Changing a minibinder's side chains against a JAB domain protein

The target is a JAB domain-containing protein from Geobacteraceae. Its binding site is a largely helical surface with adjoining loops, where hydrophobic side chains lie among charged ones. The binder is an 89-residue minibinder that presents two helices to this site. All structures and binding outcomes here come from computer prediction, not from measurement.

Target sequence: MSGGIKEWPRDERPREKMLRQGAAGLTDAELLALIVRSGDPATGQSAIDLGRTLIGHFGSNLRELGSADLTEITAIKGMGLAKAAGVKAAFTLASRFQARKLESFDRFTSPRQVFDYFHHEFRDSRKEYFLALLLDGKNRIIRRVQISEGSLNQSIVHPREVFSPAVKESAAALILVHNHPTGDPAPSTEDVAVTRRLREAGDIMGIRVLDHIVIGDGEYVSFVERGLL

Starting binder: DEVEEFLDLIFDMLDLVLERIRQSGDADARRVLISRLRNIASNIRDYLRDDRDRERDSDDGSSSSRRRRRRRRLRKAYDDLESRLEALE

In silico complex, binder last:
């Protein structure tokens, strides 16, 4: 019969583990255990058991858990309103923290700034994403637009797909961004060809392509810095 | 062929802008979009002027034939664009 978290070896309790190793040393289930604070007496689940159940219910995907409604969370056995509210509050604060980072990146000033903004998002990605940052006349970021997911080529990244949202949003300029899952940010010949086509479209449309930034693993290439734009 | 790619780009951008103009109910947004059409027209006109200058410097018969077809297509696109601009104004 499993007991509550009090019956664990002392150095394996999430609170004590956090003191010894810091928050980064805890698993997701251990972090969730700290948030829900207690298990479910009706089922005999510990707080960690409940954390594992939460993660498992959403396919071991924190993004799916963080997007869940309060009603989806309370439908899980052992998740009363108080526990579900705690989980939702934690993900809401995390979302606000990331939004605050976006607010500090409200105006394009440098390629490094763009790298710093995207680096963590792309760090573990196995897929190639191609995006545009739409800018107003003062280089303020209007919004980001995902243009493609998967292999990059001219038929997938077509000027219509980039400039339709740019025209709709009344953008004055844009920054192109994509990642290389290999970690090497060196532009391919296809990257150069796509960029040239998009720059030409931008010149026709009066919406300047200011730069193209390729994000690798801990490093980036700016087309402008390399003289490619 | 670089010329055919350039023409395809121009036609794609014209279609994009015209579609947005048809959808726009905002007079300021419509004015911006019409200004973009004028920029496109200006770019075509400049290309046609530069192409005429290059023709004067060339004596290659087969190159001249492709340039005449390209020039006719660009002239037609320019005329169509100017007609559409007149209808919008």
């Amino acid at each position: 019969m499993s007991g509550g978290i009090k019956e664990w070896p002392r150095d394996e309790r999430p609170r004590e583990k956090m003191l010894r190793q810091g928050a980064a040393g805890l698993t997701d289930a251990e972090l969730l255990a700290l948030i829900v604070r207690s298990g479910d007496p009706a089922t005999g689940q510990s707080a960690i058991d409940l954390g594992r159940t939460l993660i498992g219910h959403f396919g071991s995907n924190l993004r799916e858990l963080g997007s869940a409604d309060l009603t989806e969370i309370t439908a899980i056995k052992g998740m009363g309103l108080a526990k579900a509210a705690g989980v939702k509050a934690a993900f809401t604060l995390a979302s606000r923290f990331q939004a605050r980072k976006l607010e500090s990146f409200d105006r394009f000033t440098s390629p490094r700034q763009v790298f710093d903004y995207f680096h963590h998002e792309f760090r573990d990605s196995r897929k190639e994403y191609f995006l545009a940052l739409l800018l107003d006349g003062k280089n303020r970021i209007i919004r980001r637009v995902q243009i493609s997911e998967g292999s990059l080529n001219q038929s997938i990244v077509h000027p219509r797909e980039v400039f339709s949202p740019a025209v709709k949003e009344s953008a004055a300029a844009l920054i192109l961004v994509h990642n290389h899952p290999t970690g090497d940010p060196a532009p391919s010949t296809e990257d150069v060809a796509v960029t040239r086509r998009l720059r030409e479209a931008g010149d026709i449309m009066g919406i300047r392509v200011l730069d193209h930034i390729v994000i690798g693993d801990g490093e980036y290439v700016s087309f402008v810095e390399r003289g490619l734009l | 062929d670089e010329v055919e790619e350039f023409l395809d780009l121009i036609f794609d951008m014209l279609d994009l802008v015209l579609e947005r103009i048809r959808q726009s109910g905002d007079a300021d947004a419509r004015r911006v979009l019409i200004s973009r059409l004028r920029n496109i027209a200006s770019n075509i006109r400049d290309y046609l002027r530069d192409d005429r200058d290059r023709e004067r410097d060339s004596d290659d018969g087969s190159s001249s034939s492709r340039r005449r077809r390209r020039r006719r297509r660009l002239r037609k696109a320019y005329d169509d664009l100017e007609s559409r601009l007149e209808a919008l104004e």

Residues numbered above 150 in what follows belong to the target, and the rest to the binder. At the start, binder helix 1 lays F6, L9, I10, M13 and V17 over a patch formed by target P159, A201, I204 and M205. L16 meets F163 and S164, R20 meets V167 and K168, and D12 forms a salt bridge with R160. Helix 2 contributes R36 and I40. Each step is made on, and compared with, the best design so far, called the parent.

Step 1 is L9->M/L48->I. L9, in helix 1, rests against target P159, E200, A201 and I204, while L48, in helix 2, has no lasting contact with the target. The pair is predicted to strengthen binding and is carried forward. M9 lies against E200 and A201, D12 gains a backbone hydrogen bond with R160, and I48 stays off the interface. Flexible methionine may let the helix settle better, but neither change is tested alone.

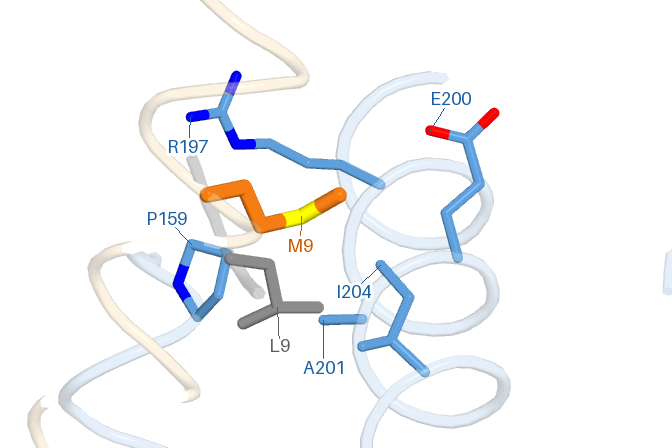
L9->M near target P159, R197, E200, A201 and I204, with the old binder overlaid on the new pose, the old side chain gray, the new one orange and target residues blue. The close-ups each come from a single predicted structure, whose polar contacts are dashed; only those that persist from model to model count as bonds in the text.

Step 2 is D12->E/I40->V. D12 has its backbone hydrogen bond with R160, and I40 sits against M205. The variant underperforms in silico. E12 keeps the bond, but V40 only grazes I204 and the binder shifts, losing the M9–E200 and L16–F163 contacts and a hydrogen bond from N43 to the D203 backbone. Valine may be too short to reach M205, though E12 could share the blame.

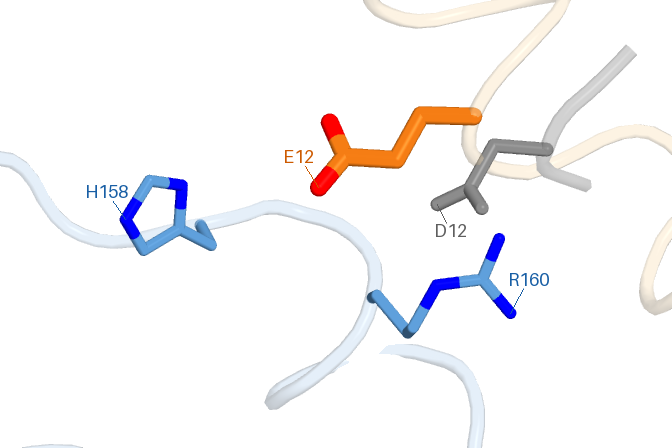
D12->E beside target H158 and R160.

Step 3 is E5->A/Q23->K, both in helix 1. E5 brushes target R197, and Q23 has no consistent target contact. The variant ranks far lower, and the model cannot place it reliably. The changes make the binder more positive near a site bearing arginine and lysine, which may matter, but such slight contacts do not explain so large a drop.

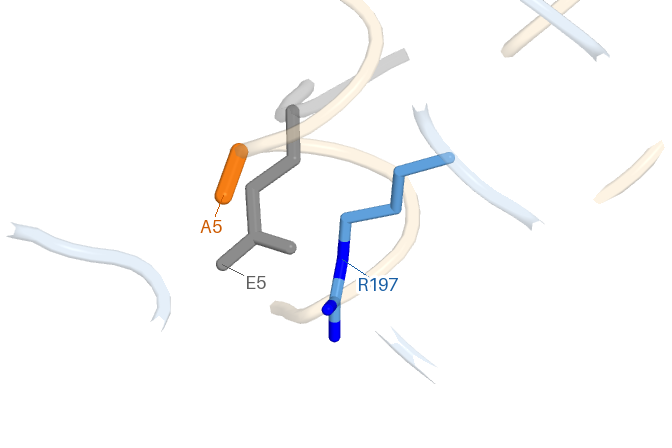
E5->A beside target R197.

Step 4, E5->D/R36->L, shortens the acid near R197 and replaces an arginine that lies against V167 and I207. It is predicted to weaken binding greatly, leaving no dependable pose. Leucine lacks arginine's reach and its ability to hydrogen-bond to the target backbone. However, E5 changes in both this step and the previous one, so R36 cannot be singled out.

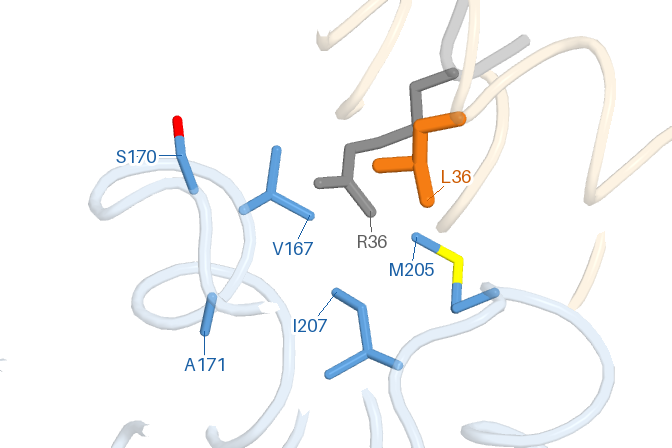
R36->L among target V167, S170, A171, M205 and I207.

Step 5 is Y47->L, at a helix 2 position with no regular target contact. The change is predicted to be deleterious. L47 also stays clear of the target, so the contacts offer no explanation.

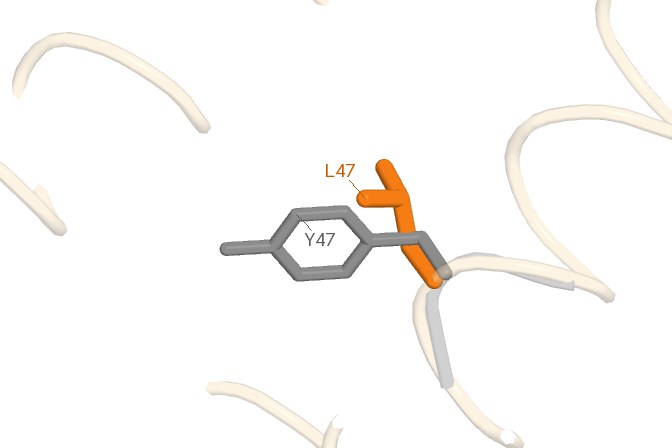
Y47->L, with the old binder overlaid on the new pose and no target residue close enough to draw.

Step 6 is A29->R, at another helix 2 residue that makes no sustained contact. The modelled interface deteriorates. R29 just reaches K168 and S170, and the binder moves. New contacts form, including a hydrogen bond from R20 to the K168 backbone, but M9–E200, M13–P159 and the D12–R160 bond are lost. A bulky side chain here seems to disturb how the binder sits.

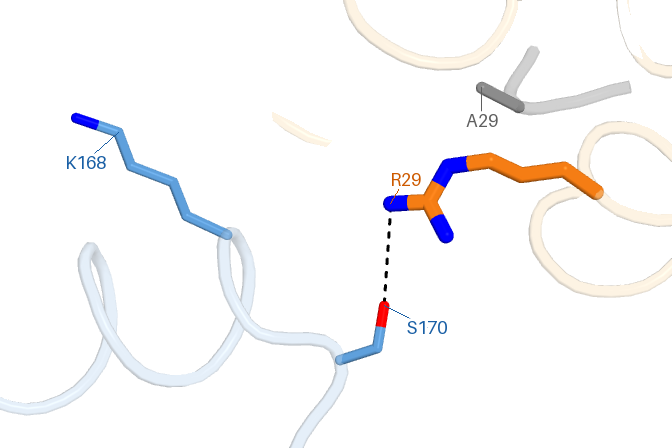
A29->R beside target K168 and S170.

Step 7 is M13->D. The methionine nestles against target P159, F163 and M205. The variant underperforms badly in silico and has no trustworthy pose. Aspartate is short and charged, so it would probably leave this hydrophobic spot unfilled while paying to shed its water.

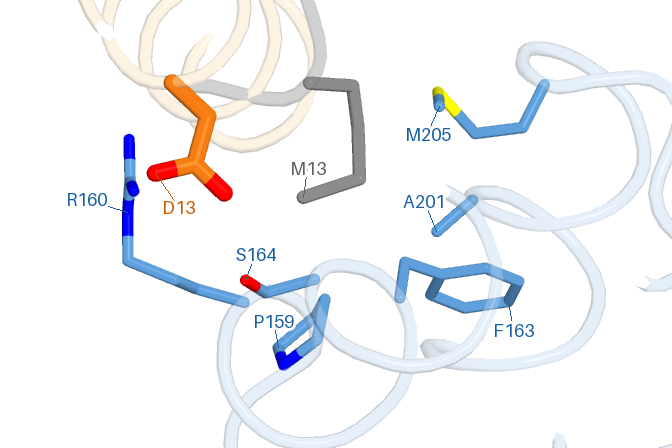
M13->D overlaid on the parent's pose, among target P159, F163, A201 and M205.

Step 8 is N43->A. This helix 2 asparagine hydrogen-bonds to the backbone of target D203 and I204. The variant ranks higher and becomes the parent. A43 touches I204 only lightly, but V32 now meets S170, and R36 and N39 form hydrogen bonds to the backbone of G206 and M205, respectively. Small, helix-favoring alanine may let helix 2 lie more snugly, so a hydrogen bond can be worth trading away.

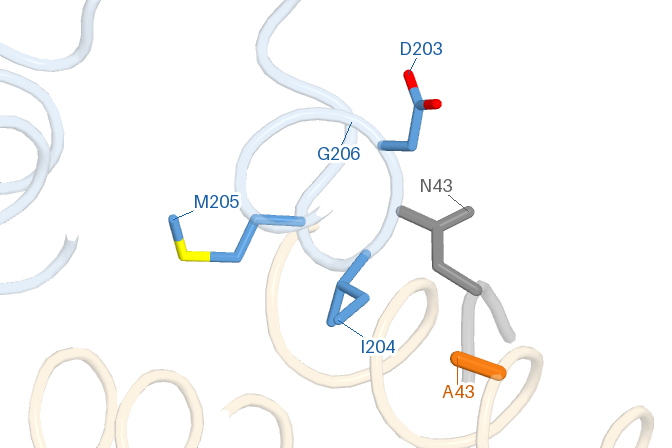
N43->A beside target D203, I204, M205 and G206.

Step 9 is I10->V/M13->F. I10 leans on I204, and M13 on P159, F163 and M205. The pair is predicted to be strongly deleterious, and the binder's placement becomes uncertain. Taken with M13->D, this suggests that position 13 needs a suitable shape as well as hydrophobicity, although the shorter V10 may also contribute.

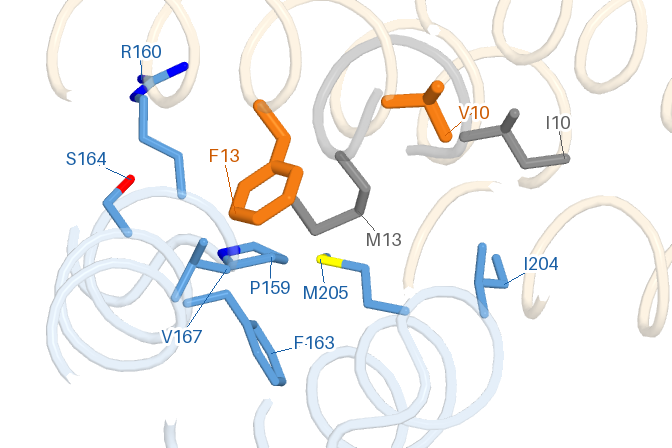
I10->V/M13->F near target P159, F163, I204 and M205.

Step 10 is A29->Y, where the alanine now skims S170. The variant ranks much lower. Y29 hydrogen-bonds to the G206 backbone, but the pose shifts. M9 trades I204 for P159, and although L16 and E19 find new partners, R20 loses V167 and K168. As with arginine, bulk at position 29 appears to displace the binder.

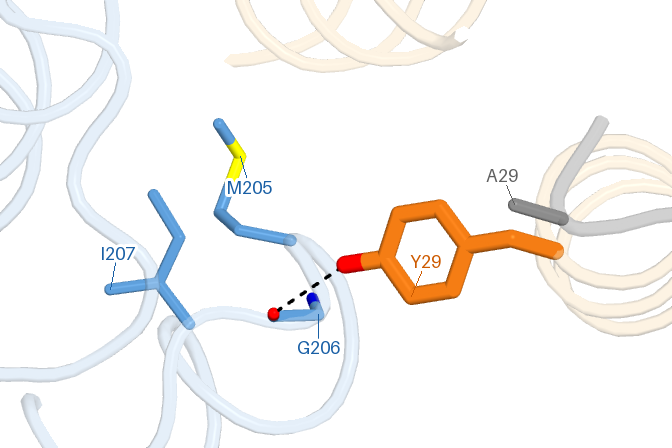
A29->Y near target M205, G206 and I207, with the old binder overlaid on the new pose.

Step 11 is D15->A, at a helix 1 aspartate in marginal contact with R160. The change is predicted to be neutral, and the parent is kept. A15 no longer reaches the target, and the V32–S170 contact also lapses. The acid probably adds little from the rim of the interface.

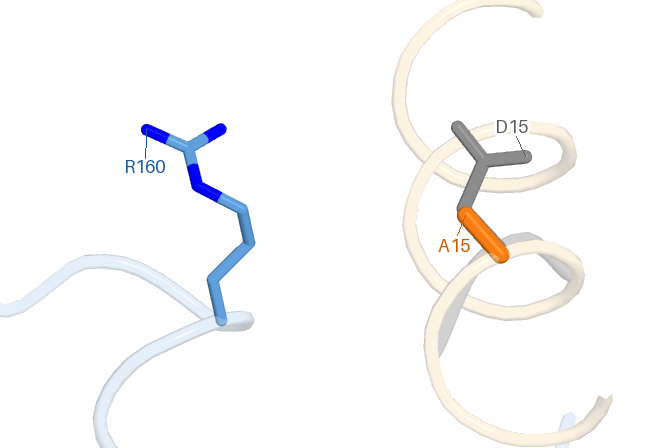
D15->A beside target R160.

Step 12 is V32->Y. The valine, in helix 2, rests against S170. The modelled interface improves, and this variant is the new parent. Y32 spreads over V167, S170 and A171 and hydrogen-bonds to the A171 backbone. N39 gains contact with G206, while R36 gives up its bonds to the backbone of A171 and G206. Tyrosine likely suits this loop edge because its ring covers surface while its hydroxyl can reach exposed backbone.

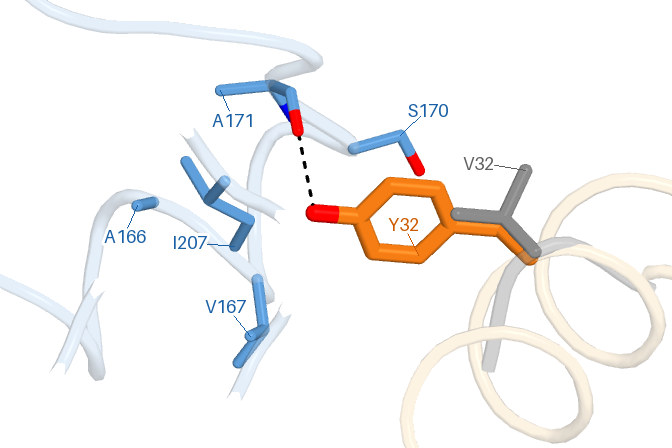
V32->Y among target A166, V167, S170, A171 and I207.

Step 13 is L16->F. The leucine sits among target R160, F163, S164 and V167. Predicted binding weakens sharply. F16 keeps only S164 and V167, and M9 loses contact with R197, although D12 gains a salt bridge with R160. The rigid ring seems to fit this stretch of target helix less well than leucine.

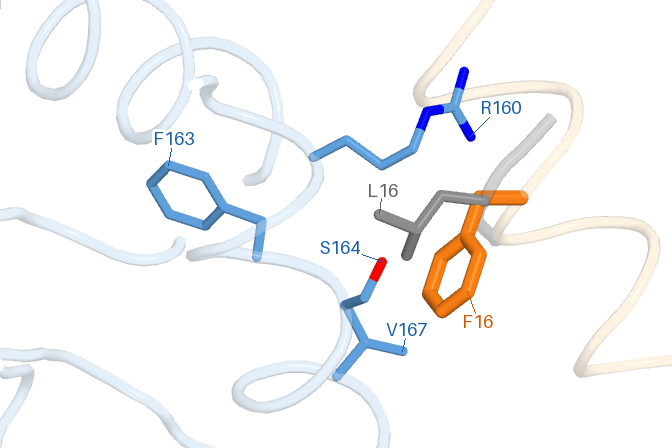
L16->F among target R160, F163, S164 and V167.

Step 14, L16->K/V17->I, alters the same leucine and the neighboring valine, which contacts M205. The variant falls far below the parent in silico, with no reliable pose. Lysine would put a positive charge near R160 and against hydrophobic F163 and V167, and isoleucine might crowd M205. Their effects cannot be separated.

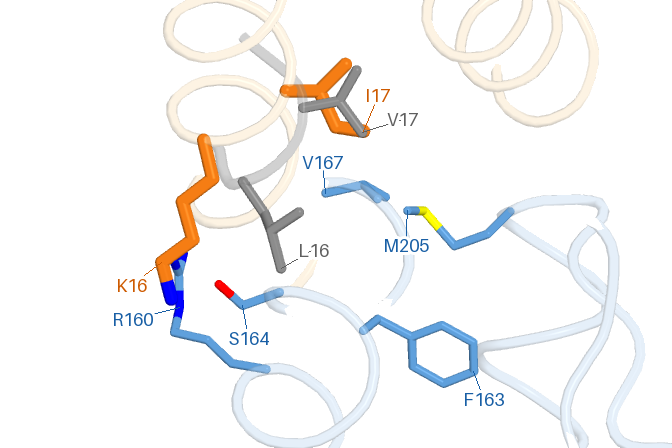
L16->K/V17->I overlaid on the parent's pose, near target R160, F163, V167 and M205.

Step 15 is L16->F/R20->Q. Alongside the leucine, it replaces the arginine lying across V167 and K168. The variant ranks lower. F16 touches R160, S164, V167 and K168 but again misses F163, and Q20 keeps only K168. E5 gains a salt bridge with R197 and M13 meets R160, but M9 leaves R197 and I204, and M13 leaves P159. The drop is smaller than with L16->F alone, so glutamine may partly make room for the ring.

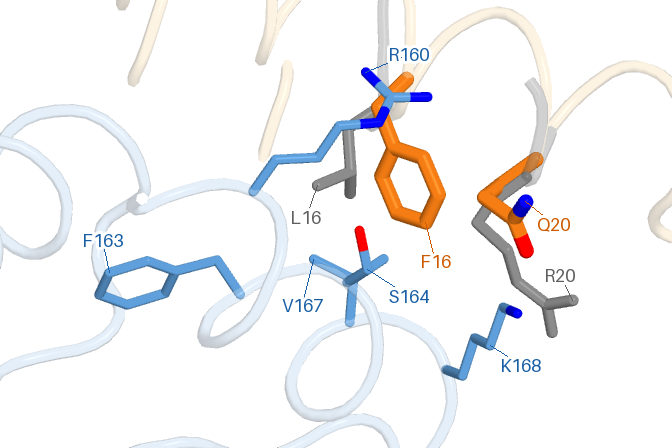
L16->F/R20->Q near target R160, F163, S164, V167 and K168.

Step 16 is Y32->M. The tyrosine covers V167, S170 and A171 and bonds to the A171 backbone. The change is predicted to weaken binding. M32 reaches only S170, as valine did. R36 recovers its bonds to A171 and G206, but N39 loses G206 and I40 loses a backbone-to-backbone hydrogen bond with I204. This supports the idea that tyrosine's ring and hydroxyl matter more than hydrophobic bulk alone.

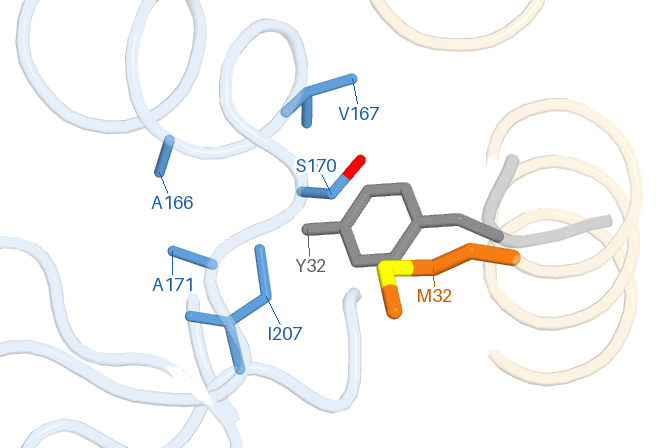
Y32->M among target A166, V167, S170, A171 and I207.

The best design is the one from step 12, carrying L9->M/V32->Y/N43->A/L48->I. It ranks far higher than the starting binder, and its interface is predicted with confidence.

Final binder: DEVEEFLDMIFDMLDLVLERIRQSGDADARRYLISRLRNIASAIRDYIRDDRDRERDSDDGSSSSRRRRRRRRLRKAYDDLESRLEALE

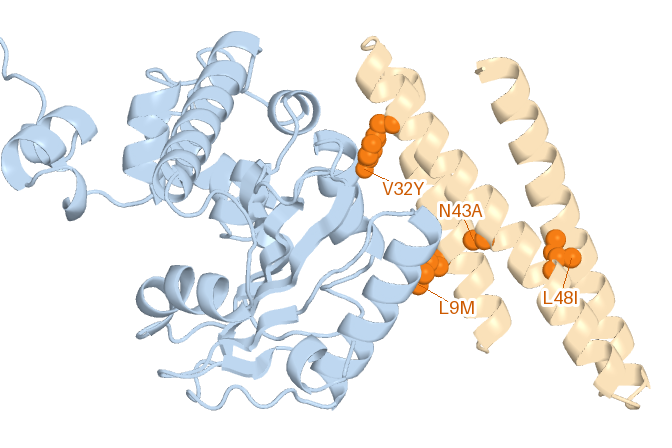
The whole final complex, with the target pale blue, the binder pale orange and side chains that differ from the start as orange spheres.

For this target, the predictions favor a well-fitted hydrophobic face on binder helix 1. Methionine at 13 covers target P159, F163 and M205, and leucine at 16 lies among R160, F163, S164 and V167. Methionine at 9, though only tested together with I48, spans R197, E200, A201 and I204. F6, I10, V17 and I40 surround target I204 and M205. On helix 2, the predictions favor tyrosine at 32 for the loop at S170 and A171, and small alanines at 29 and 43. R36 and N39 meet the target at M205 to I207, and R20 at V167 and K168, though their individual worth is not established.

The predictions disfavor charged or aromatic replacements at 13 and 16 and bulk at 29. They also counsel caution with E5 and Y47, despite their scant contact with the target. An added hydrogen bond or salt bridge does not appear to pay when it comes at the cost of the hydrophobic fit.